Tuning an antibody Fv against pantothenate kinase

The most distinctive residue of this site is a histidine near the end of a helix, where the antibody's heavy and light chains both meet the target. That target is pantothenate kinase from Candidatus Thiomargarita nelsonii, and the sequence shown may be just one domain of it. All structures and outcomes here are computed rather than measured, so real binding may differ.

Target sequence: MKLLIDMGNSAIKWASLKQKRLSTQKAIPYQGDRLDNLLTQAWLKLEVPSQGIWVSNVAGAQKAEILSHWIKTHWGLKPTFIKTSRYSISENRSPRFILAVPR

Starting design: VH: EVQLQQSGVELVRAGSSVKMSCKASGYTSNMREVNWVKQRPGQGLEWIGYNLAVSGDTTYNEKFKGKTTLTVDKSSNTAYMQLRSLTSEDSAVYFCARLYVGKDGDRTYYWGQGTTLTVSS VL: DIQMTQIPSSLSASLGDRVSISCRASQDVGLSLNWYQQKPDGTIKLLIYFTKNLASGVPSRFSGSGSGTDYSLTISNLEQEDIATYFCQQLYRTPLTFGGGTKLEIK

Structure prediction before any mutation:
């Protein structure tokens, strides 16, 4: 399973990719809690994305470091940060973010 | 069943170096990081650092960065810790602990039995 | 560095008692707090991960709670095998610091 993460200005969004099938997008607004708690609550039982993790981040370096630390300490994995343009996964079957992933 | 076997008791002279091992056996496909922990006699636990087994990245407690080198040999499924410029303050039991995350998100750390290091003056 | 303070440093209790061990962080560590048991022979195992989640194979008489800077481990119905030293650890920020430990003895 691959995990695709979009760190926007107001919410973190994600979807899993198995083979060529993208899951429905999930989102959590940052305003409700600190980011590390939101990640722990949302991802505690999530299947480990052993095939890789790709992150598009427009929310700043502090949130990127919190996310990276969480992924390292909870899954022992290292995320890949990409600089592709923003996109909405829910608006497109083949979003630009997905096209940057198979690198 | 996963087992962590650490190298045996070490008696070494001050000023020398030592390299200790932590070998995983059994089913290890879900093991992802190796932590190293120091415990001086009658005292608490001190985190030294970890390796990420997949990427090879290493993160150190700054207190130990000049003292220690952490490595992983994937082919033998063995992690190593080297301590250099030994002093009596390095006399301790050193544990390795490896993160396991199961299919349903179940978590455990498999802990080695510890390696006892005694540094003589 | 985040400092972790455990209280008490030692305690003595009777079989069947309920005890609580406190762990206080110098800053808010959120849900990122684990508990470990070290037996008298030196062996260590994980009891609780992320504040309140029981590790596999750990008896339900162990429970964890807390938030922010204040956390506790509760052991109900103490058994002889619970003679050990207990440590908390924060995983919020490196270095991943431990508390000083709580030595539990049973009378």

Numbering runs sequentially along each chain and follows no antibody scheme. The histidine is target H74, which starts out against heavy-chain R107 and light-chain F50. The light chain also covers target R34 to L44 and H69, while the heavy chain reaches target K45, V48 and the stretch from K72 to K78. Each variant is made from, and compared with, the current lead, which at first is the starting design.

Variant 1. Light-chain R93T, in CDR-L3, is predicted to be very damaging. The arginine only grazes target H69, yet with threonine the Fv cannot be placed on the target with confidence. So faint a contact does not explain the loss, though a β-branched residue may disturb the loop's shape. The starting design remains the current lead.

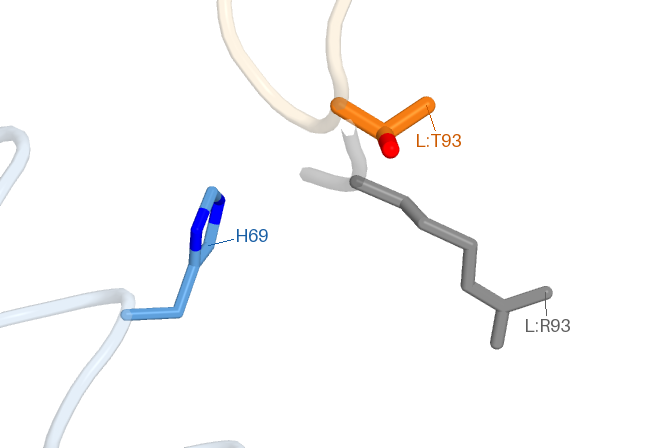
Light-chain R93T beside target H69, with the old side chain in gray, the new one in orange and the target in blue. Each close-up shows one of several predicted models, with close polar atoms joined by dashes; the text follows the consensus of the predictions, so the two can differ.

Variant 2. With heavy-chain R32F, in CDR-H1, the modelled interface deteriorates sharply. The arginine lies against target W75 and G76, where the helix ends, and the phenylalanine version has no reliable docking. A flexible, positive side chain may suit the exposed carbonyls of a helix end better than a rigid ring does. Arginine stays.

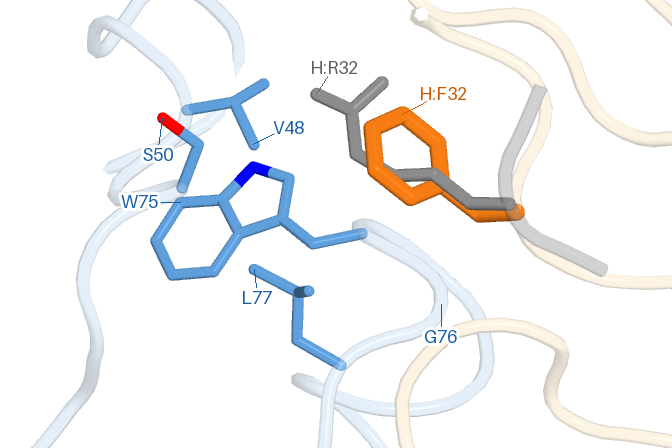
Heavy-chain R32F laid onto the earlier design's pose, with target V48, S50, W75, G76 and L77.

Variant 3. Heavy-chain V54I+L99F is predicted to do severe damage and is dropped. In the current lead, V54 of CDR-H2 rests on target L77, and L99 of CDR-H3 brushes target T73, H74 and G76. Both swaps add bulk, so crowding could be why no convincing complex emerges, but this pair alone cannot show which is responsible.

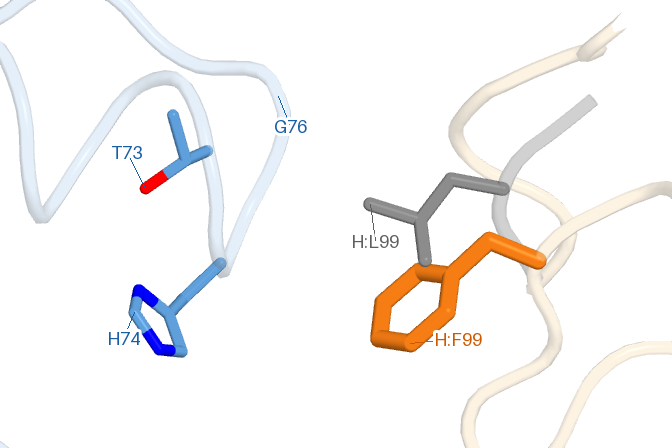
Heavy-chain L99F with target T73, H74 and G76.

Variant 4. Light-chain D28E+V29E, in CDR-L1, makes the modelled interface deteriorate badly. D28 holds target R34 through a salt bridge and a backbone hydrogen bond, while V29 lies at the fringe of target R34 and D36. Glutamate keeps the charge at position 28 but moves it outward, and at 29 it replaces a hydrophobic residue that may support the loop. Either could account for the uncertain placement of this variant, and neither is kept.

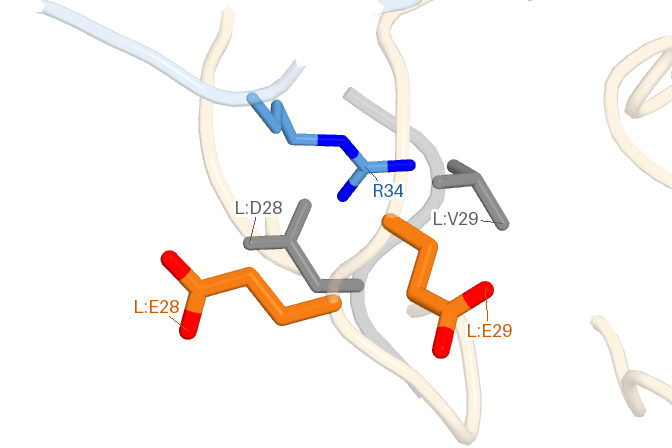
Light-chain D28E+V29E laid onto the earlier design's pose, with target R34.

Variant 5. Light-chain G30T, in the same loop, is predicted to be highly damaging. The glycine makes only glancing contact with target R34, D36 and N37, and threonine leaves the docking unresolved. There may be little room for a side chain here, or the loop may need backbone angles that glycine adopts more easily. The current lead stands.

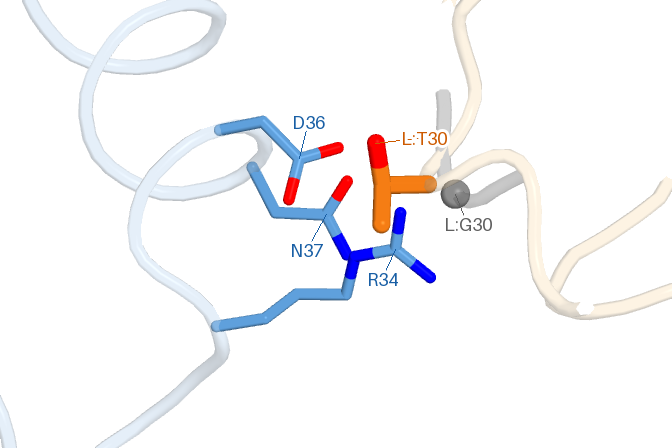
Light-chain G30T laid onto the earlier design's pose, with target R34, D36 and N37.

Variant 6. The modelled interface deteriorates greatly with light-chain D28Y+N53Y, and both are discarded. Tyrosine cannot reproduce the salt bridge from D28 to target R34, and the other swap puts a large ring in CDR-L2, where N53 just reaches target L44. The lost charge is a plausible cause, but with paired swaps and no trustworthy structure it remains a guess.

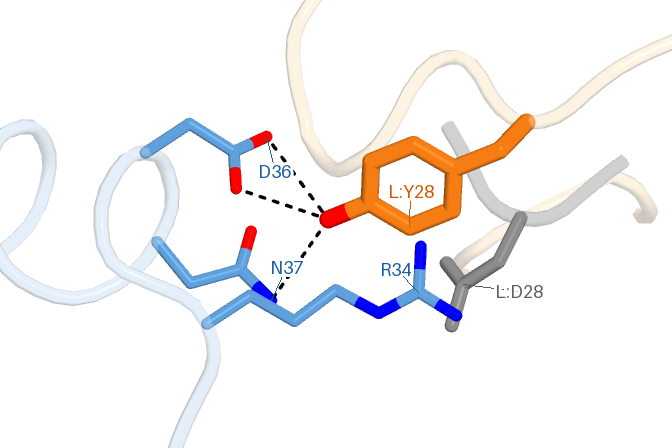
Light-chain D28Y with target R34, D36 and N37.

Variant 7. Light-chain F50Y, in CDR-L2, is predicted to be strongly damaging. The phenylalanine sits among target T40, L44 and H74, and once it gains a hydroxyl the Fv has no dependable position. A buried hydroxyl needs both space and a hydrogen-bond partner, which this patch may not offer. Phenylalanine is retained.

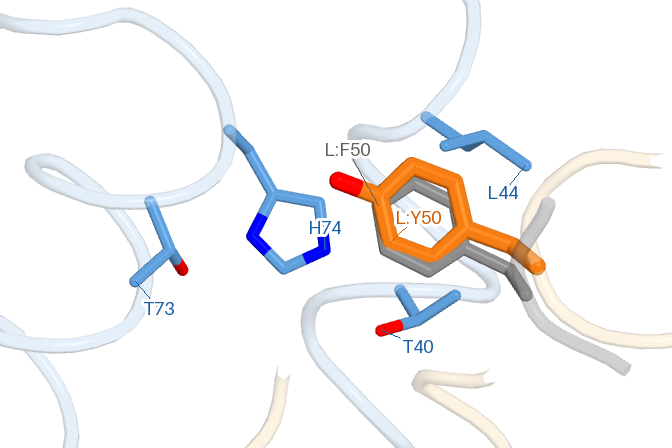
Light-chain F50Y with target T40, L44, T73 and H74.

Variant 8. Heavy-chain L52I, in CDR-H2, is predicted to be tolerated, with essentially no change. Isoleucine keeps the leucine's packing against target K72 and G76 and adds target L77, but heavy-chain V54 loses its own hold on L77. The contact seems simply to pass between neighbours, and the current lead keeps its leucine.

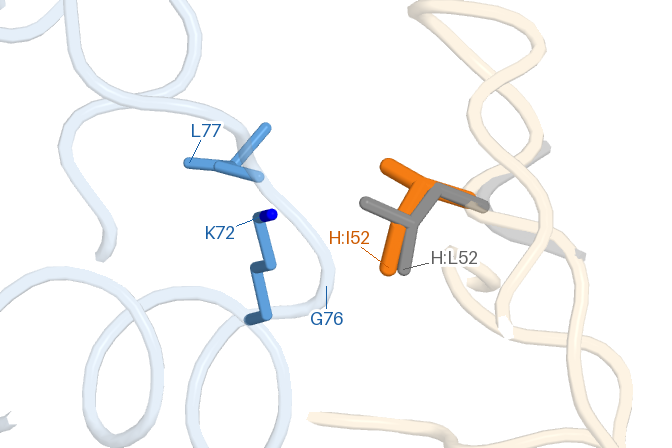
Heavy-chain L52I with target K72, G76 and L77.

Variant 9. Light-chain L91F, in CDR-L3, causes a steep deterioration of the modelled interface and is set aside. The leucine's backbone hydrogen-bonds to target H69. Phenylalanine could in principle make the same bond, yet no credible complex forms, which suggests that the larger ring does not fit without shifting the loop.

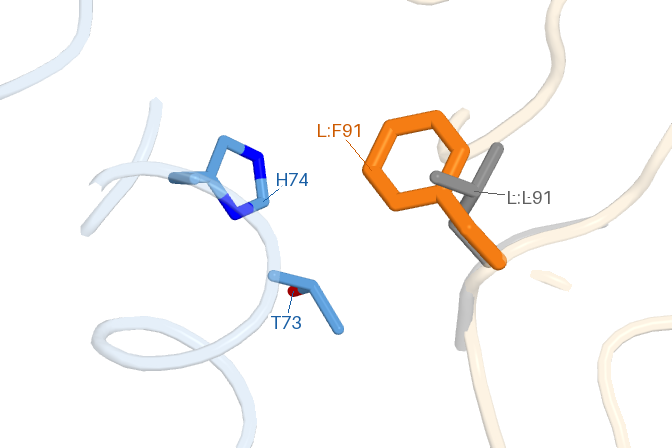
Light-chain L91F with target T73 and H74.

Variant 10. Heavy-chain Y109H, in CDR-H3, is predicted to be very damaging, so tyrosine stays. It has only a marginal contact with target T73, but the histidine version cannot be docked with any certainty. The target contacts do not explain this. The tyrosine may instead help to hold the antibody's own loops in place.

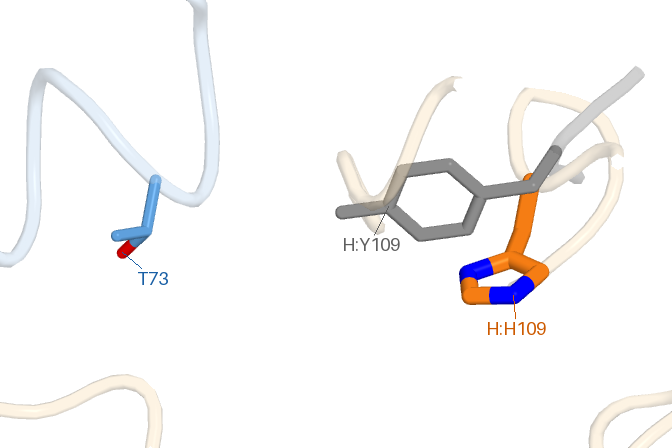
Heavy-chain Y109H with target T73.

Variant 11. With heavy-chain V101I+D104S, both in CDR-H3, the modelled interface deteriorates severely. V101 leans on target V48, and D104 sits just within reach of target K45. The swaps enlarge a hydrophobic contact and remove a negative charge near a lysine, but the resulting structure is too uncertain to separate their effects. Neither goes forward.

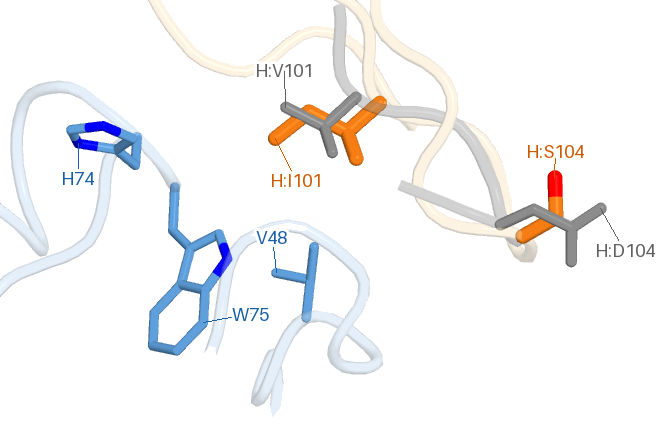
Heavy-chain V101I+D104S with target V48, H74 and W75.

Variant 12. Heavy-chain V54A, in CDR-H2, is predicted to be advantageous and gives a new current lead. Valine presses against target L77, whereas alanine only skims it. Elsewhere, heavy-chain L99 now packs against target H74, and heavy-chain D57 loses its packing with target K78. A smaller residue at the edge may let the heavy chain settle closer to the central histidine.

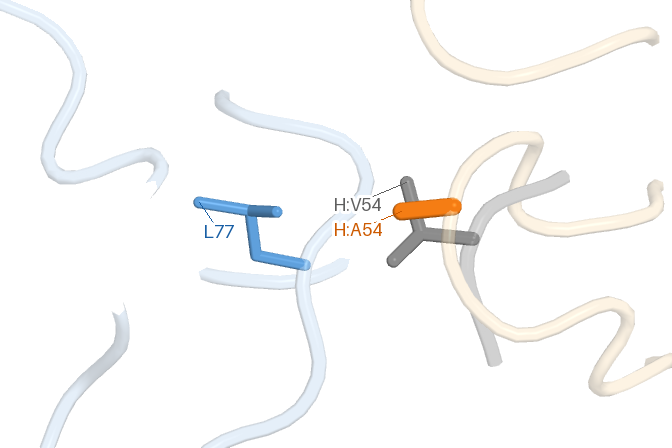
Heavy-chain V54A with target L77.

Variant 13. Heavy-chain L99F, now made alone, is predicted to be severely damaging and is not adopted. The leucine rests against target H74 in the current lead, and phenylalanine yields no well-defined complex, probably because the ring is too large or too rigid for that space. This swap could be enough to explain variant 3, which leaves the effect of heavy-chain V54I unknown.

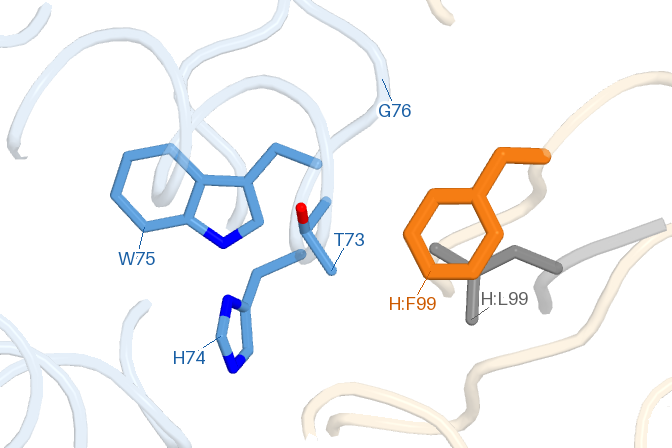
Heavy-chain L99F with target T73, H74, W75 and G76.

Variant 14. With heavy-chain E33G, in CDR-H1, the modelled interface improves greatly, and the swap joins V54A in the current lead. The glutamate lightly touches target K72, T73 and G76, while glycine retains only the faint contact with G76. The gains lie elsewhere: heavy-chain L99 reaches target W75, light-chain L91 settles on target T73, and heavy-chain D57 packs against target K78 again. In exchange, heavy-chain R32 leaves target V48 and heavy-chain Y50 leaves target T73. Burying a carboxylate without a firm partner is costly, so removing it may allow a closer fit around the helix end.

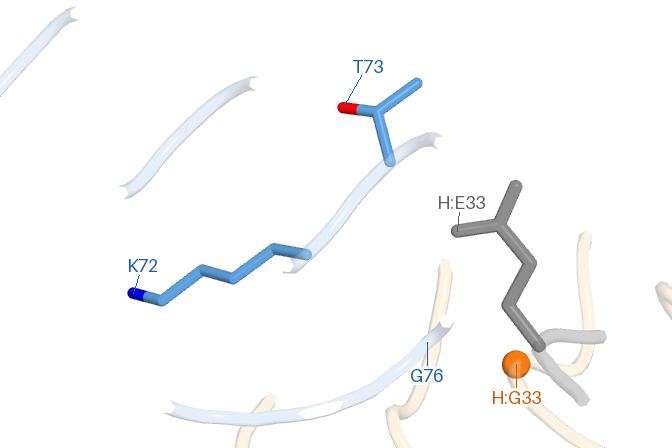
Heavy-chain E33G with target K72, T73 and G76.

Variant 15. Light-chain Y92F, in CDR-L3, is predicted to be damaging, and tyrosine is kept. Either ring lies against target R34 and D36, with a backbone hydrogen bond to target H69, so the local contacts do not explain the difference. Farther away, light-chain L31 loses its hydrogen bond and packing with target N37, and heavy-chain L99 comes off target H74. New contacts from heavy-chain R32 to target G76 and L77, and from heavy-chain R107 to the backbone of target L44, apparently do not compensate.

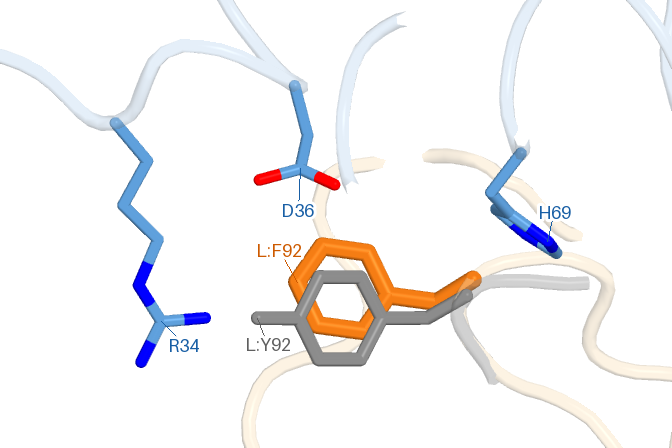
Light-chain Y92F with target R34, D36 and H69.

Variant 16. The modelled interface deteriorates sharply with light-chain S32T, in CDR-L1. Serine grazes target D36 and H74, and threonine grazes only H74. The larger change is next door, where light-chain L31 loses its hydrogen bond to target N37 and its packing against target N37 and T40. The added methyl group may nudge the loop away from that helix. Serine stays.

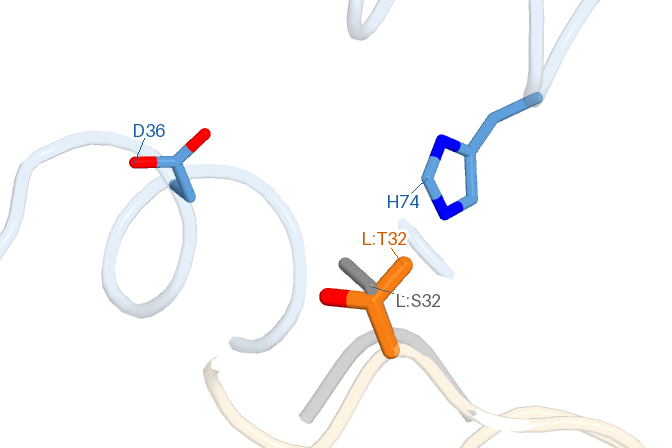
Light-chain S32T with target D36 and H74.

Variant 17. Light-chain L91Y+Y92H is predicted to be highly damaging, leaving the current lead unchanged. Both positions keep their backbone hydrogen bonds to target H69. Tyrosine at 91 still meets target H74 but gives up T73, and histidine at 92 trades packing against target R34 and D36 for hydrogen bonds to them. Heavy-chain L99 loses target W75, and heavy-chain R107 moves its hydrogen bond from the backbone of target H74 to that of L44. Heavy-chain R32 and Y50 regain target V48 and T73, respectively. Much of the rearrangement in variant 14 is thus reversed, which may explain the result, though neither swap can be singled out.

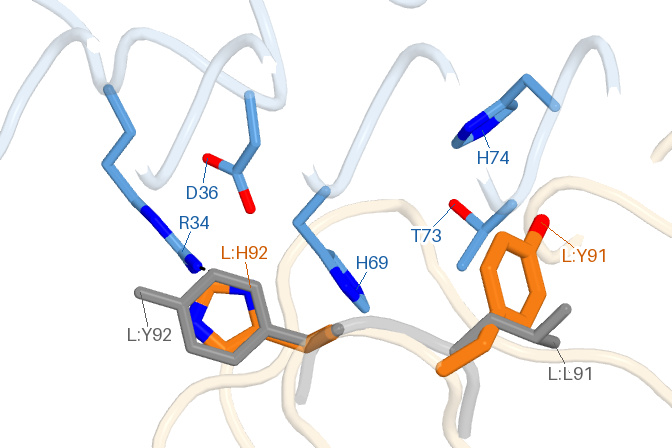
Light-chain L91Y+Y92H with target R34, D36, H69, T73 and H74.

Variant 18. Heavy-chain Y50L + light-chain T51V is predicted to be advantageous, and both swaps are carried forward. In CDR-H2, the tyrosine packs against target K72, whereas leucine only brushes target K72 and T73. Light-chain position 51, in CDR-L2, has no consistent target contact before or after. Heavy-chain R32 gains packing against target G76 and L77. Less bulk beside the helix may again help, but an indirect effect of the valine is also possible.

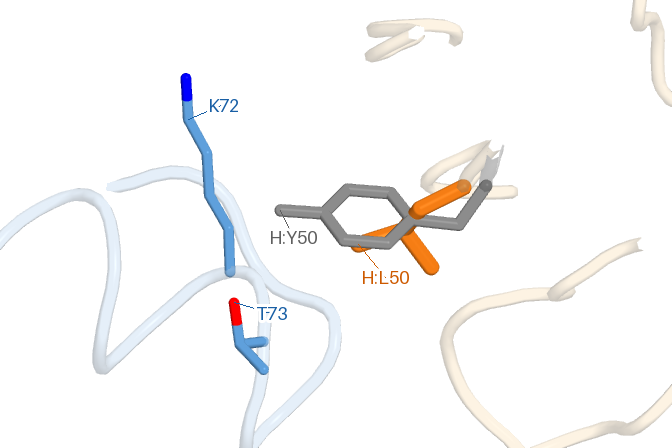
Heavy-chain Y50L with target K72 and T73.

The best design overall is variant 18, which carries heavy-chain E33G+Y50L+V54A and light-chain T51V. Its modelled interface improves greatly on that of the starting design and is predicted with confidence.

Final design: VH: EVQLQQSGVELVRAGSSVKMSCKASGYTSNMRGVNWVKQRPGQGLEWIGLNLAASGDTTYNEKFKGKTTLTVDKSSNTAYMQLRSLTSEDSAVYFCARLYVGKDGDRTYYWGQGTTLTVSS VL: DIQMTQIPSSLSASLGDRVSISCRASQDVGLSLNWYQQKPDGTIKLLIYFVKNLASGVPSRFSGSGSGTDYSLTISNLEQEDIATYFCQQLYRTPLTFGGGTKLEIK

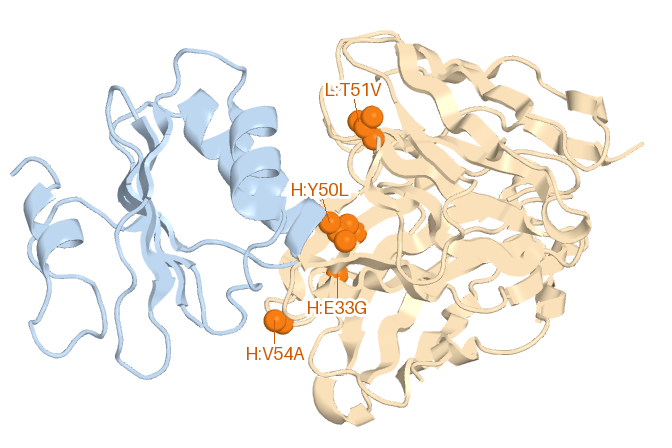
The whole final complex, with the target in pale blue, the binder in pale orange and the side chains that differ from the start as orange spheres.

So what does this target want? The predictions favor closely fitted hydrophobic side chains around target H74. Light-chain F50 links it to target T40 and L44, light-chain L91 also covers target T73, and heavy-chain L99 also covers target W75. Heavy-chain R107 adds a hydrogen bond to the histidine's backbone, heavy-chain R32 lays its long side chain along target W75 to L77, and heavy-chain V101 meets target V48.

Around that core, the favored design has aspartates facing positive charges: light-chain D28 at target R34, and heavy-chain D57 at target K72 and K78. Light-chain L31 lies along target N37, T40 and Q41, and light-chain position 92 does better with tyrosine than with phenylalanine. Heavy-chain position 52 accepts leucine or isoleucine.

The predictions also favor making room, with glycine at heavy-chain 33 and alanine at heavy-chain 54. They argue against phenylalanine at heavy-chain 32 or 99 or light-chain 91, an added hydroxyl at light-chain 50, and threonine at light-chain 30, 32 or 93. On this surface, trimming a side chain so that its neighbours can pack looks more promising than adding bulk.